# A nanobody against a DUF3887 domain-containing protein

The starting design was a 117-residue nanobody (VHH) modelled against a largely helical face of a DUF3887 domain-containing protein from Cytophagales. Every structure and binding outcome described here was predicted by computation, and none was measured.

Target sequence: MKTILFSGILWLLAATCFGQSSDMELTNKLKEKIALACKLTDKDQIQRMQELHQTLFKKIDKTLEGPASYELVFQKPDSTLSKDLFEFIQFERLCCPWLRFQLTFSPGDGPVLLRMGDSVETKEMVYLVMELDKLPNKH

Starting nanobody: QVQLQESGGGLVQAGGSLRLSCKASGILLILSLVTWYRQAPGKERELVALIIPSDFTNTVDSVKGRFTISRDNVQNTVYLEMNNLKPEDTAVYYCNAIVIRDRPEYWGQGTQVTVSS

Here is the predicted structure of the unmutated complex.
Amino acid sequence: MKTILFSGILWLLAATCFGQSSDMELTNKLKEKIALACKLTDKDQIQRMQELHQTLFKKIDKTLEGPASYELVFQKPDSTLSKDLFEFIQFERLCCPWLRFQLTFSPGDGPVLLRMGDSVETKEMVYLVMELDKLPNKH
Amino acid sequence: QVQLQESGGGLVQAGGSLRLSCKASGILLILSLVTWYRQAPGKERELVALIIPSDFTNTVDSVKGRFTISRDNVQNTVYLEMNNLKPEDTAVYYCNAIVIRDRPEYWGQGTQVTVSS
Repeated sequence: MKTILFSGILWLLAATCFGQSSDMELTNKLKEKIALACKLTDKDQIQRMQELHQTLFKKIDKTLEGPASYELVFQKPDSTLSKDLFEFIQFERLCCPWLRFQLTFSPGDGPVLLRMGDSVETKEMVYLVMELDKLPNKH
Repeated sequence: QVQLQESGGGLVQAGGSLRLSCKASGILLILSLVTWYRQAPGKERELVALIIPSDFTNTVDSVKGRFTISRDNVQNTVYLEMNNLKPEDTAVYYCNAIVIRDRPEYWGQGTQVTVSS
């Protein structure tokens, strides 16, 4: 049942994409191509990266689009955010060695900012890899 | 109108080299996932090489070390440089692009590569 976790995740995604079956097929083709573009091949490491991605995305308060990067804002960081971000970045650097990351910690309990990308080209890949089109907020 | 135009195919002896080109109009390849596919007679279309906007590339194991994908952003063209060609590389080669932001998919018409033994 080693593929059940991936099947379960894929099954949930299919259930949420009710009226757009052609969009679901294109999204799956992109994910397959992105997987080929990712250097990370260890299944356990990929699963952990996906778990961190889900956890962190729930904590994003807004996304700022710049000319060469995207910046994720964690307005009220909780006690686990810094550890989760550091672990996420460690895995993402294995997958995407071409991607620049910058963390900013505001004084005290102020916002934490994660900037990704350093060119128009890497910015477009951040949009795709981080699934920023699925965030409900606008820039 | 969006178009992908492949060129550079032809007949070559085993061990030879070819450089395929995929020139785009109507989209920017620097903002796209660009993939070369090939299809031999009676076989399914298979992925050969990929380039992403950050210039990261990958090739399938069967051509690794022999094929190189690259992009010229001024000419809006992606290349497949094929070296040490083998008869097994004989196929129609297709350029595919997916524009990342809005995700439309485009295909070229293909260019024939024939490698004689």

Numbering runs sequentially along each chain and follows no antibody scheme. Target residues are always labelled as such, and all others belong to the nanobody.

At the centre of the site, target K33 formed hydrogen bonds with T35 of CDR1, framework Y37 and N96 of CDR3, while L33, L50 and I98 lay against it. In CDR2, I52, P53, S54 and F56 covered a hydrophobic patch around target A37, W98 and M125. CDR3 set I100 against target E124, M125 and L128, and paired E105 with target K29 in a salt bridge.

Each candidate was built from the best design so far, called the reference, and compared with it.

## CDR2 and its neighbours around target W98 and M125

Candidate 1 carried T57P in CDR2 and was predicted to bind far more tightly than the starting design. Neither threonine nor proline made a lasting contact, but the neighbours rearranged. N58 reached target W98, T59 formed a backbone hydrogen bond to target K39, and V60 met target A37. Some contacts were lost, including that of S54 with target W98. Proline restricts the backbone and may have held this segment in a better-fitting shape. T57P was carried forward.

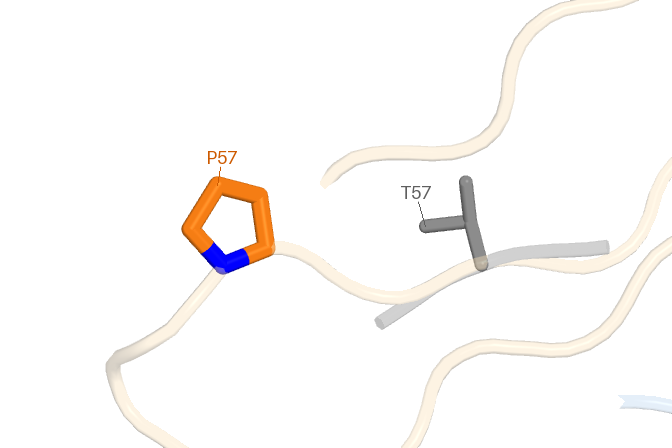
T57P, with the old binder laid onto the new pose and no target residue near enough to draw; close-ups show old side chains in gray, new ones in orange and target residues in blue. Throughout, dashed lines are the polar contacts of just the one model drawn; the text counts only contacts that most of the models share.

Candidate 2, L33F in CDR1, left the predicted stability of the complex about the same. Leucine touched target L30 and K33, and the larger ring also reached target I34 and M125. However, T35, I52 and I100 each gave up some packing, which may have cancelled the gain. The reference kept leucine.

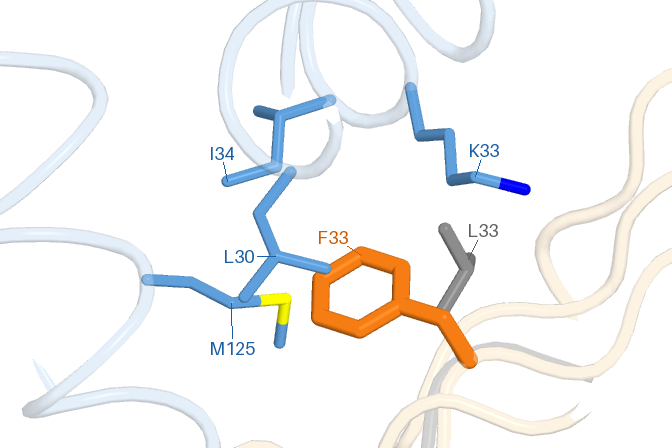
L33F beside target L30, K33, I34 and M125.

In candidate 3, the CDR2 mutations P53G and T59H were predicted to make binding much weaker. Proline had rested on target M125, whereas glycine only grazed target E121 and T122. H59 lacked the backbone hydrogen bond to target K39, and T35 lost its bond to target K33. A more flexible loop with less nonpolar surface could explain this, although neither mutation was tested alone. Both were discarded.

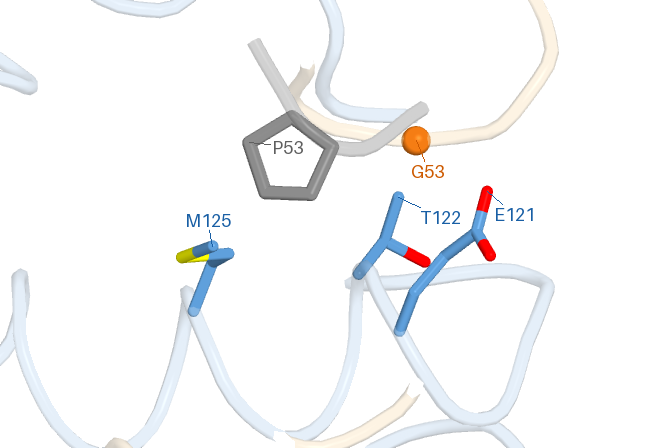
P53G with target E121, T122 and M125.

Candidate 4 altered CDR2 by I52W and P53H, and its modelled grip loosened. Tryptophan kept isoleucine's contacts with target W98 and M125 but exchanged target A37 for target E121 and T122. Histidine lay on target E121 instead of target M125. The contacts that N58 and T59 had gained in candidate 1 disappeared, suggesting that the bulkier pair displaced the loop. The reference stood.

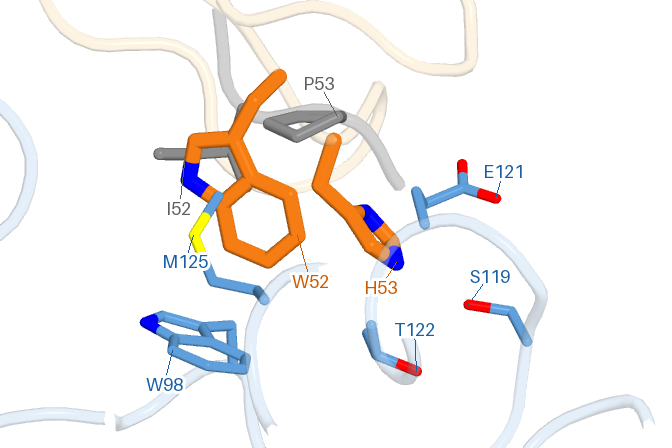
I52W and P53H near target W98, E121, T122 and M125, with the old binder laid onto the new pose.

Candidate 5 combined I52V with R103L in CDR3, and its computed interaction lost much strength. The shorter valine still met target W98 and M125 but no longer reached target A37. R103 had hydrogen-bonded to target T27 and leaned on target L30; leucine, whose side chain cannot form that bond, lay against target L26 and L128. Y37 also lost its hydrogen bond to target K33. Either mutation could have been responsible, and neither was kept.

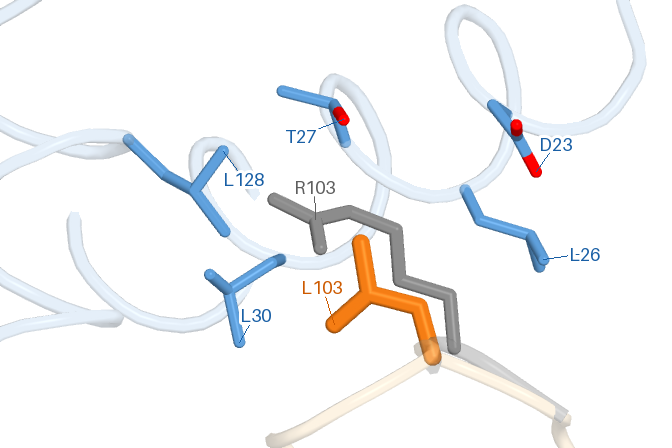
R103L among target D23, L26, T27, L30 and L128.

## CDR1 beside target E121

Candidate 6, with L31R, was predicted to bind more tightly than the reference. Both side chains rested on target E121, while L50 regained target K33 and R101 met target V120. Arginine offers a nonpolar stem and a positive tip, which plausibly suited this acidic neighbourhood even though no salt bridge appeared. L31R joined T57P in the reference.

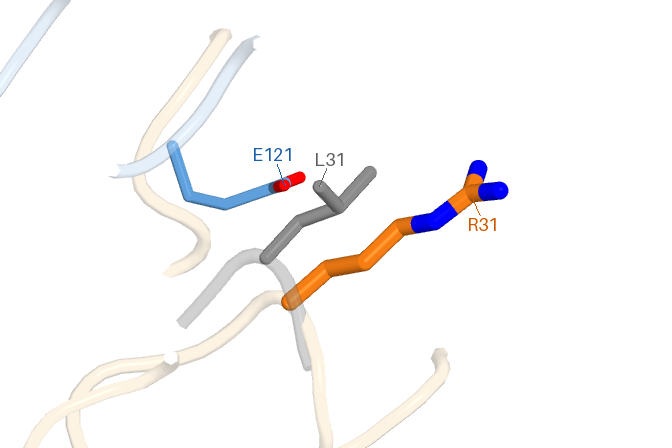
L31R next to target E121.

## CDR2 along target L36, P97 and W98

Candidate 7 paired L50P with N58L, which greatly destabilized the modelled complex. Position 50 kept target L36 but lost target K33, and position 58 moved from target P97 and W98 to target A37. The whole nanobody shifted, and Y37 lost its hydrogen bond to target K33. Proline lacks a backbone amide hydrogen and may have disturbed the strand at position 50, but its effect could not be separated from that of N58L. The pair was dropped.

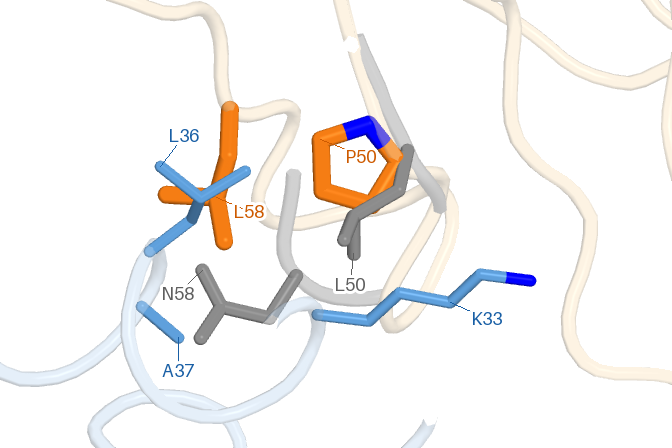
N58L and L50P near target K33, L36 and A37, with the old binder laid onto the new pose.

In candidate 8, F56Y in CDR2 and P104G in CDR3 were predicted to make binding stronger. Tyrosine covered target P97 and W98 as phenylalanine had, preserving an aromatic face against their rings. Position 104 had no persistent contact before or after, and the only addition was I98 against target L26. These contacts did not reveal which mutation helped. Both entered the reference.

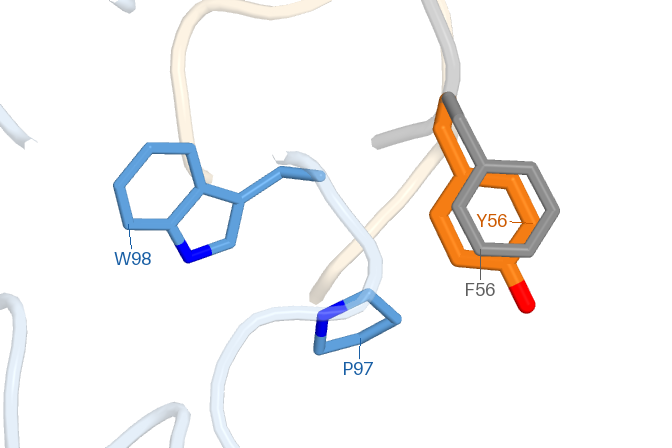
F56Y against target P97 and W98.

## The three loops across the target's helices

Candidate 9 introduced L33F and, in CDR2, S54V, and its predicted hold on the target slackened. Phenylalanine added target I34, M125 and L128 to leucine's contacts. Serine had only brushed target W98 and T122, whereas valine pressed on target W98 and M125. Meanwhile T35 and Y37 lost packing against target K33, and L50 left target L36, so the added bulk seemed to come at its neighbours' expense. Neither mutation was retained.

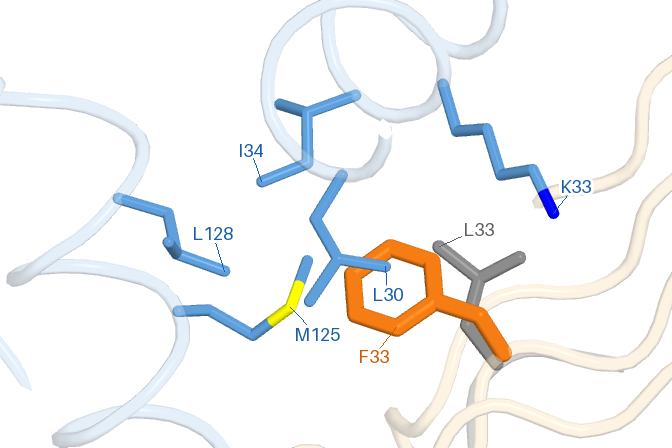
L33F with target L30, K33, I34, M125 and L128.

With R101M in CDR3, candidate 10 roughly kept the computed interaction strength of the reference. Methionine preserved the contact with target V120 and added target E124, while I98 lost target L26 and L30. A positive charge therefore appeared dispensable here, but removing it brought no clear benefit, and R101 stayed.

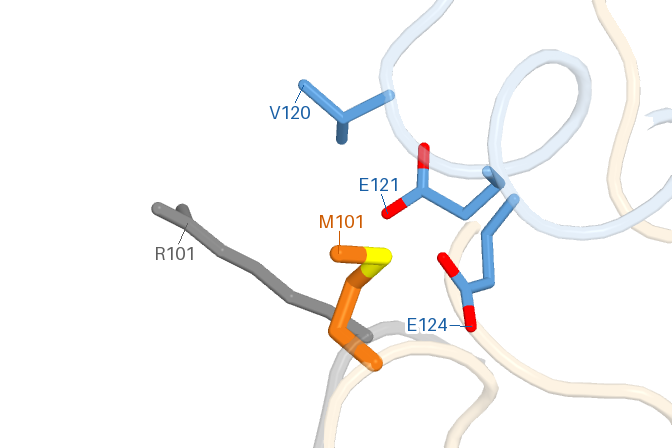
R101M near target V120, E121 and E124.

Candidate 11 carried L33F alone and was predicted to bind about as well as the reference. The ring again extended beyond target L30 and K33 to target I34 and M125, and T35, Y37 and L50 lost the same packing as in candidate 9. Those losses alone were thus unlikely to explain that candidate's decline, which pointed toward S54V. Leucine remained.

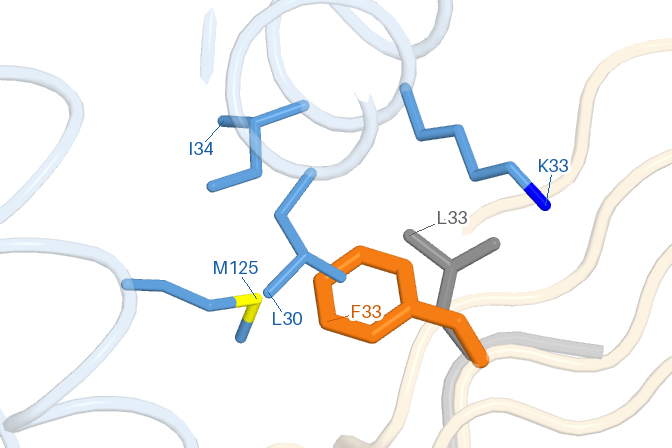
L33F facing target L30, K33, I34 and M125.

Candidate 12, S54V alone, strongly destabilized the predicted complex and was discarded. Valine settled on target W98, which serine had scarcely reached, but N58 lost target P97 and I100 lost target E121. R31 traded its packing on target E121 for a salt bridge. A branched, nonpolar side chain may have fitted this part of the loop less well than a small, polar one.

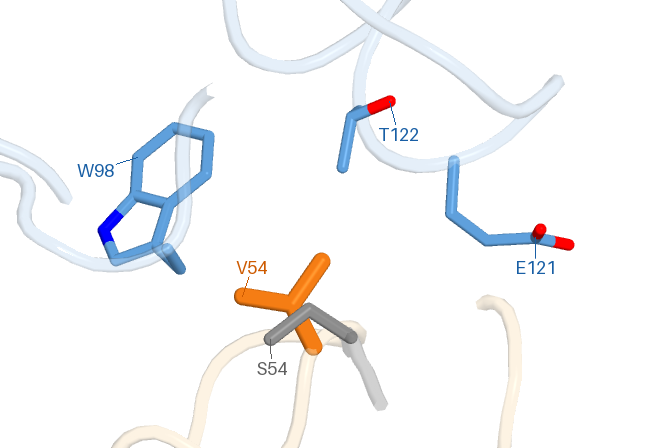
S54V beside target W98, E121 and T122.

In candidate 13, L29V in CDR1 was predicted to make little difference to binding. Neither side chain engaged the target steadily, and no contacts changed elsewhere, as might be expected of a conservative mutation outside the contact surface. The reference kept L29.

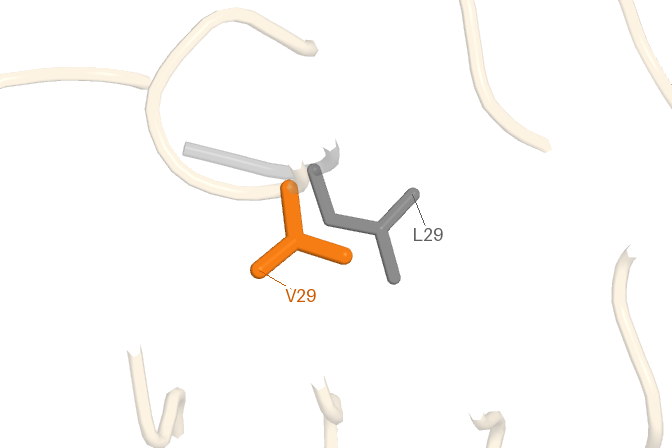
L29V, with no target residue close enough to be drawn.

Candidate 14 combined L29V with S54V, and its modelled grip loosened sharply. V29 remained off the interface, while V54 turned serine's glancing contacts with target W98 and T122 into firmer ones. N58 lost target P97 and W98, and Y37 lost packing on target K33. The pair was rejected. Every candidate containing S54V had fared poorly, while its partner mutations were about neutral alone, making V54 the likely cause.

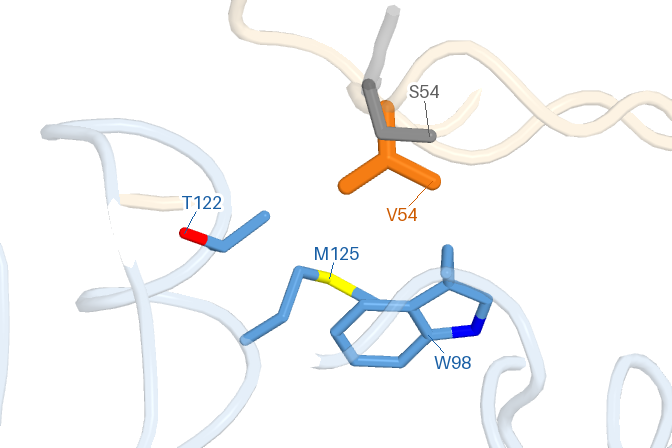
S54V with target W98, T122 and M125.

## Charged side chains in CDR1 and CDR3

Candidate 15 carried the reversion R31L, and its computed interaction lost strength against the reference. Leucine lay on target E121 just as arginine had, although I98 lost target L26. Arginine had now been preferred in two backgrounds, supporting the inference that its charge suited this site. R31 was retained.

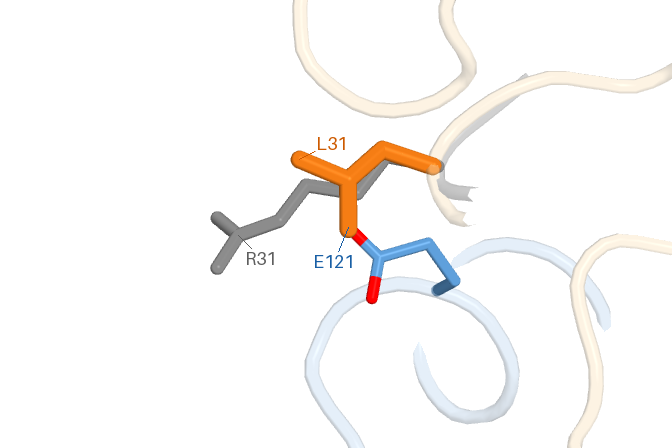
R31L next to target E121.

Candidate 16, with R103E, was predicted to bind far more weakly than the reference. Arginine had lain across target L26 and L30, hydrogen-bonded to target T27 and formed a salt bridge with target E124. Glutamate lost these contacts and sat against target D23, where the like charges probably repelled. I100 and R101 also lost contacts along target V120 to M125. The reference kept R103.

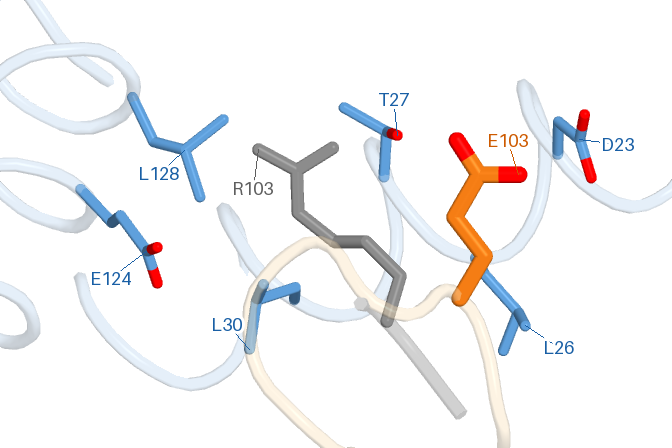
R103E among target D23, L26, T27, L30, E124 and L128.

## The interface as a whole

The best design was candidate 8, which carried L31R, F56Y, T57P and P104G. It was predicted to bind far better than the starting design, and its interface was modelled with confidence.

Final nanobody: QVQLQESGGGLVQAGGSLRLSCKASGILLIRSLVTWYRQAPGKERELVALIIPSDYPNTVDSVKGRFTISRDNVQNTVYLEMNNLKPEDTAVYYCNAIVIRDRGEYWGQGTQVTVSS

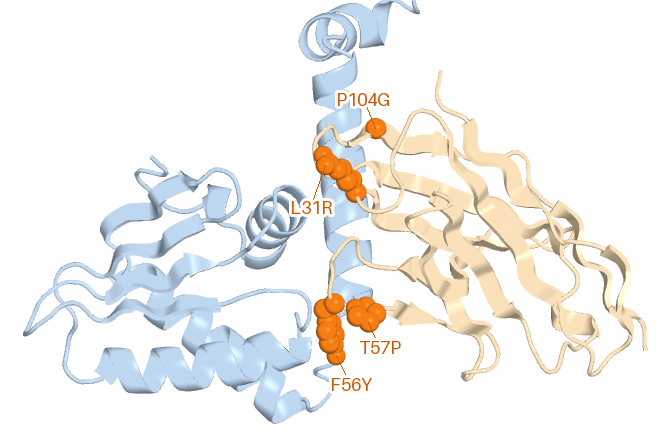
The whole final complex, with the target in pale blue, the nanobody in pale orange and the side chains that differ from the start as orange spheres.

The predictions favored a binder that surrounded target K33 with the hydrogen-bonding side chains T35, Y37 and N96, flanked by nonpolar L33 and L50. Over target P97, W98 and M125, they favored a CDR2 with medium-sized I52, rigid P53, small S54, an aromatic residue at 56 and N58, apparently shaped by proline at 57. In CDR3, I98 and I100 supplied hydrophobic packing and E105 paired with target K29. Arginine was preferred at 31, beside target E121, and at 103, between target T27 and E124.

The predictions argued against valine at 54 and a negative charge at 103. They also disfavored the paired mutations that resized I52, replaced P53 or put proline at 50, although the individual causes remained unresolved. L29V, L33F and R101M were tolerated without clear benefit. Added contact was a poor guide by itself: neither the larger ring at 33 nor a salt bridge from R31 to target E121 accompanied any predicted improvement, and both came with packing lost elsewhere.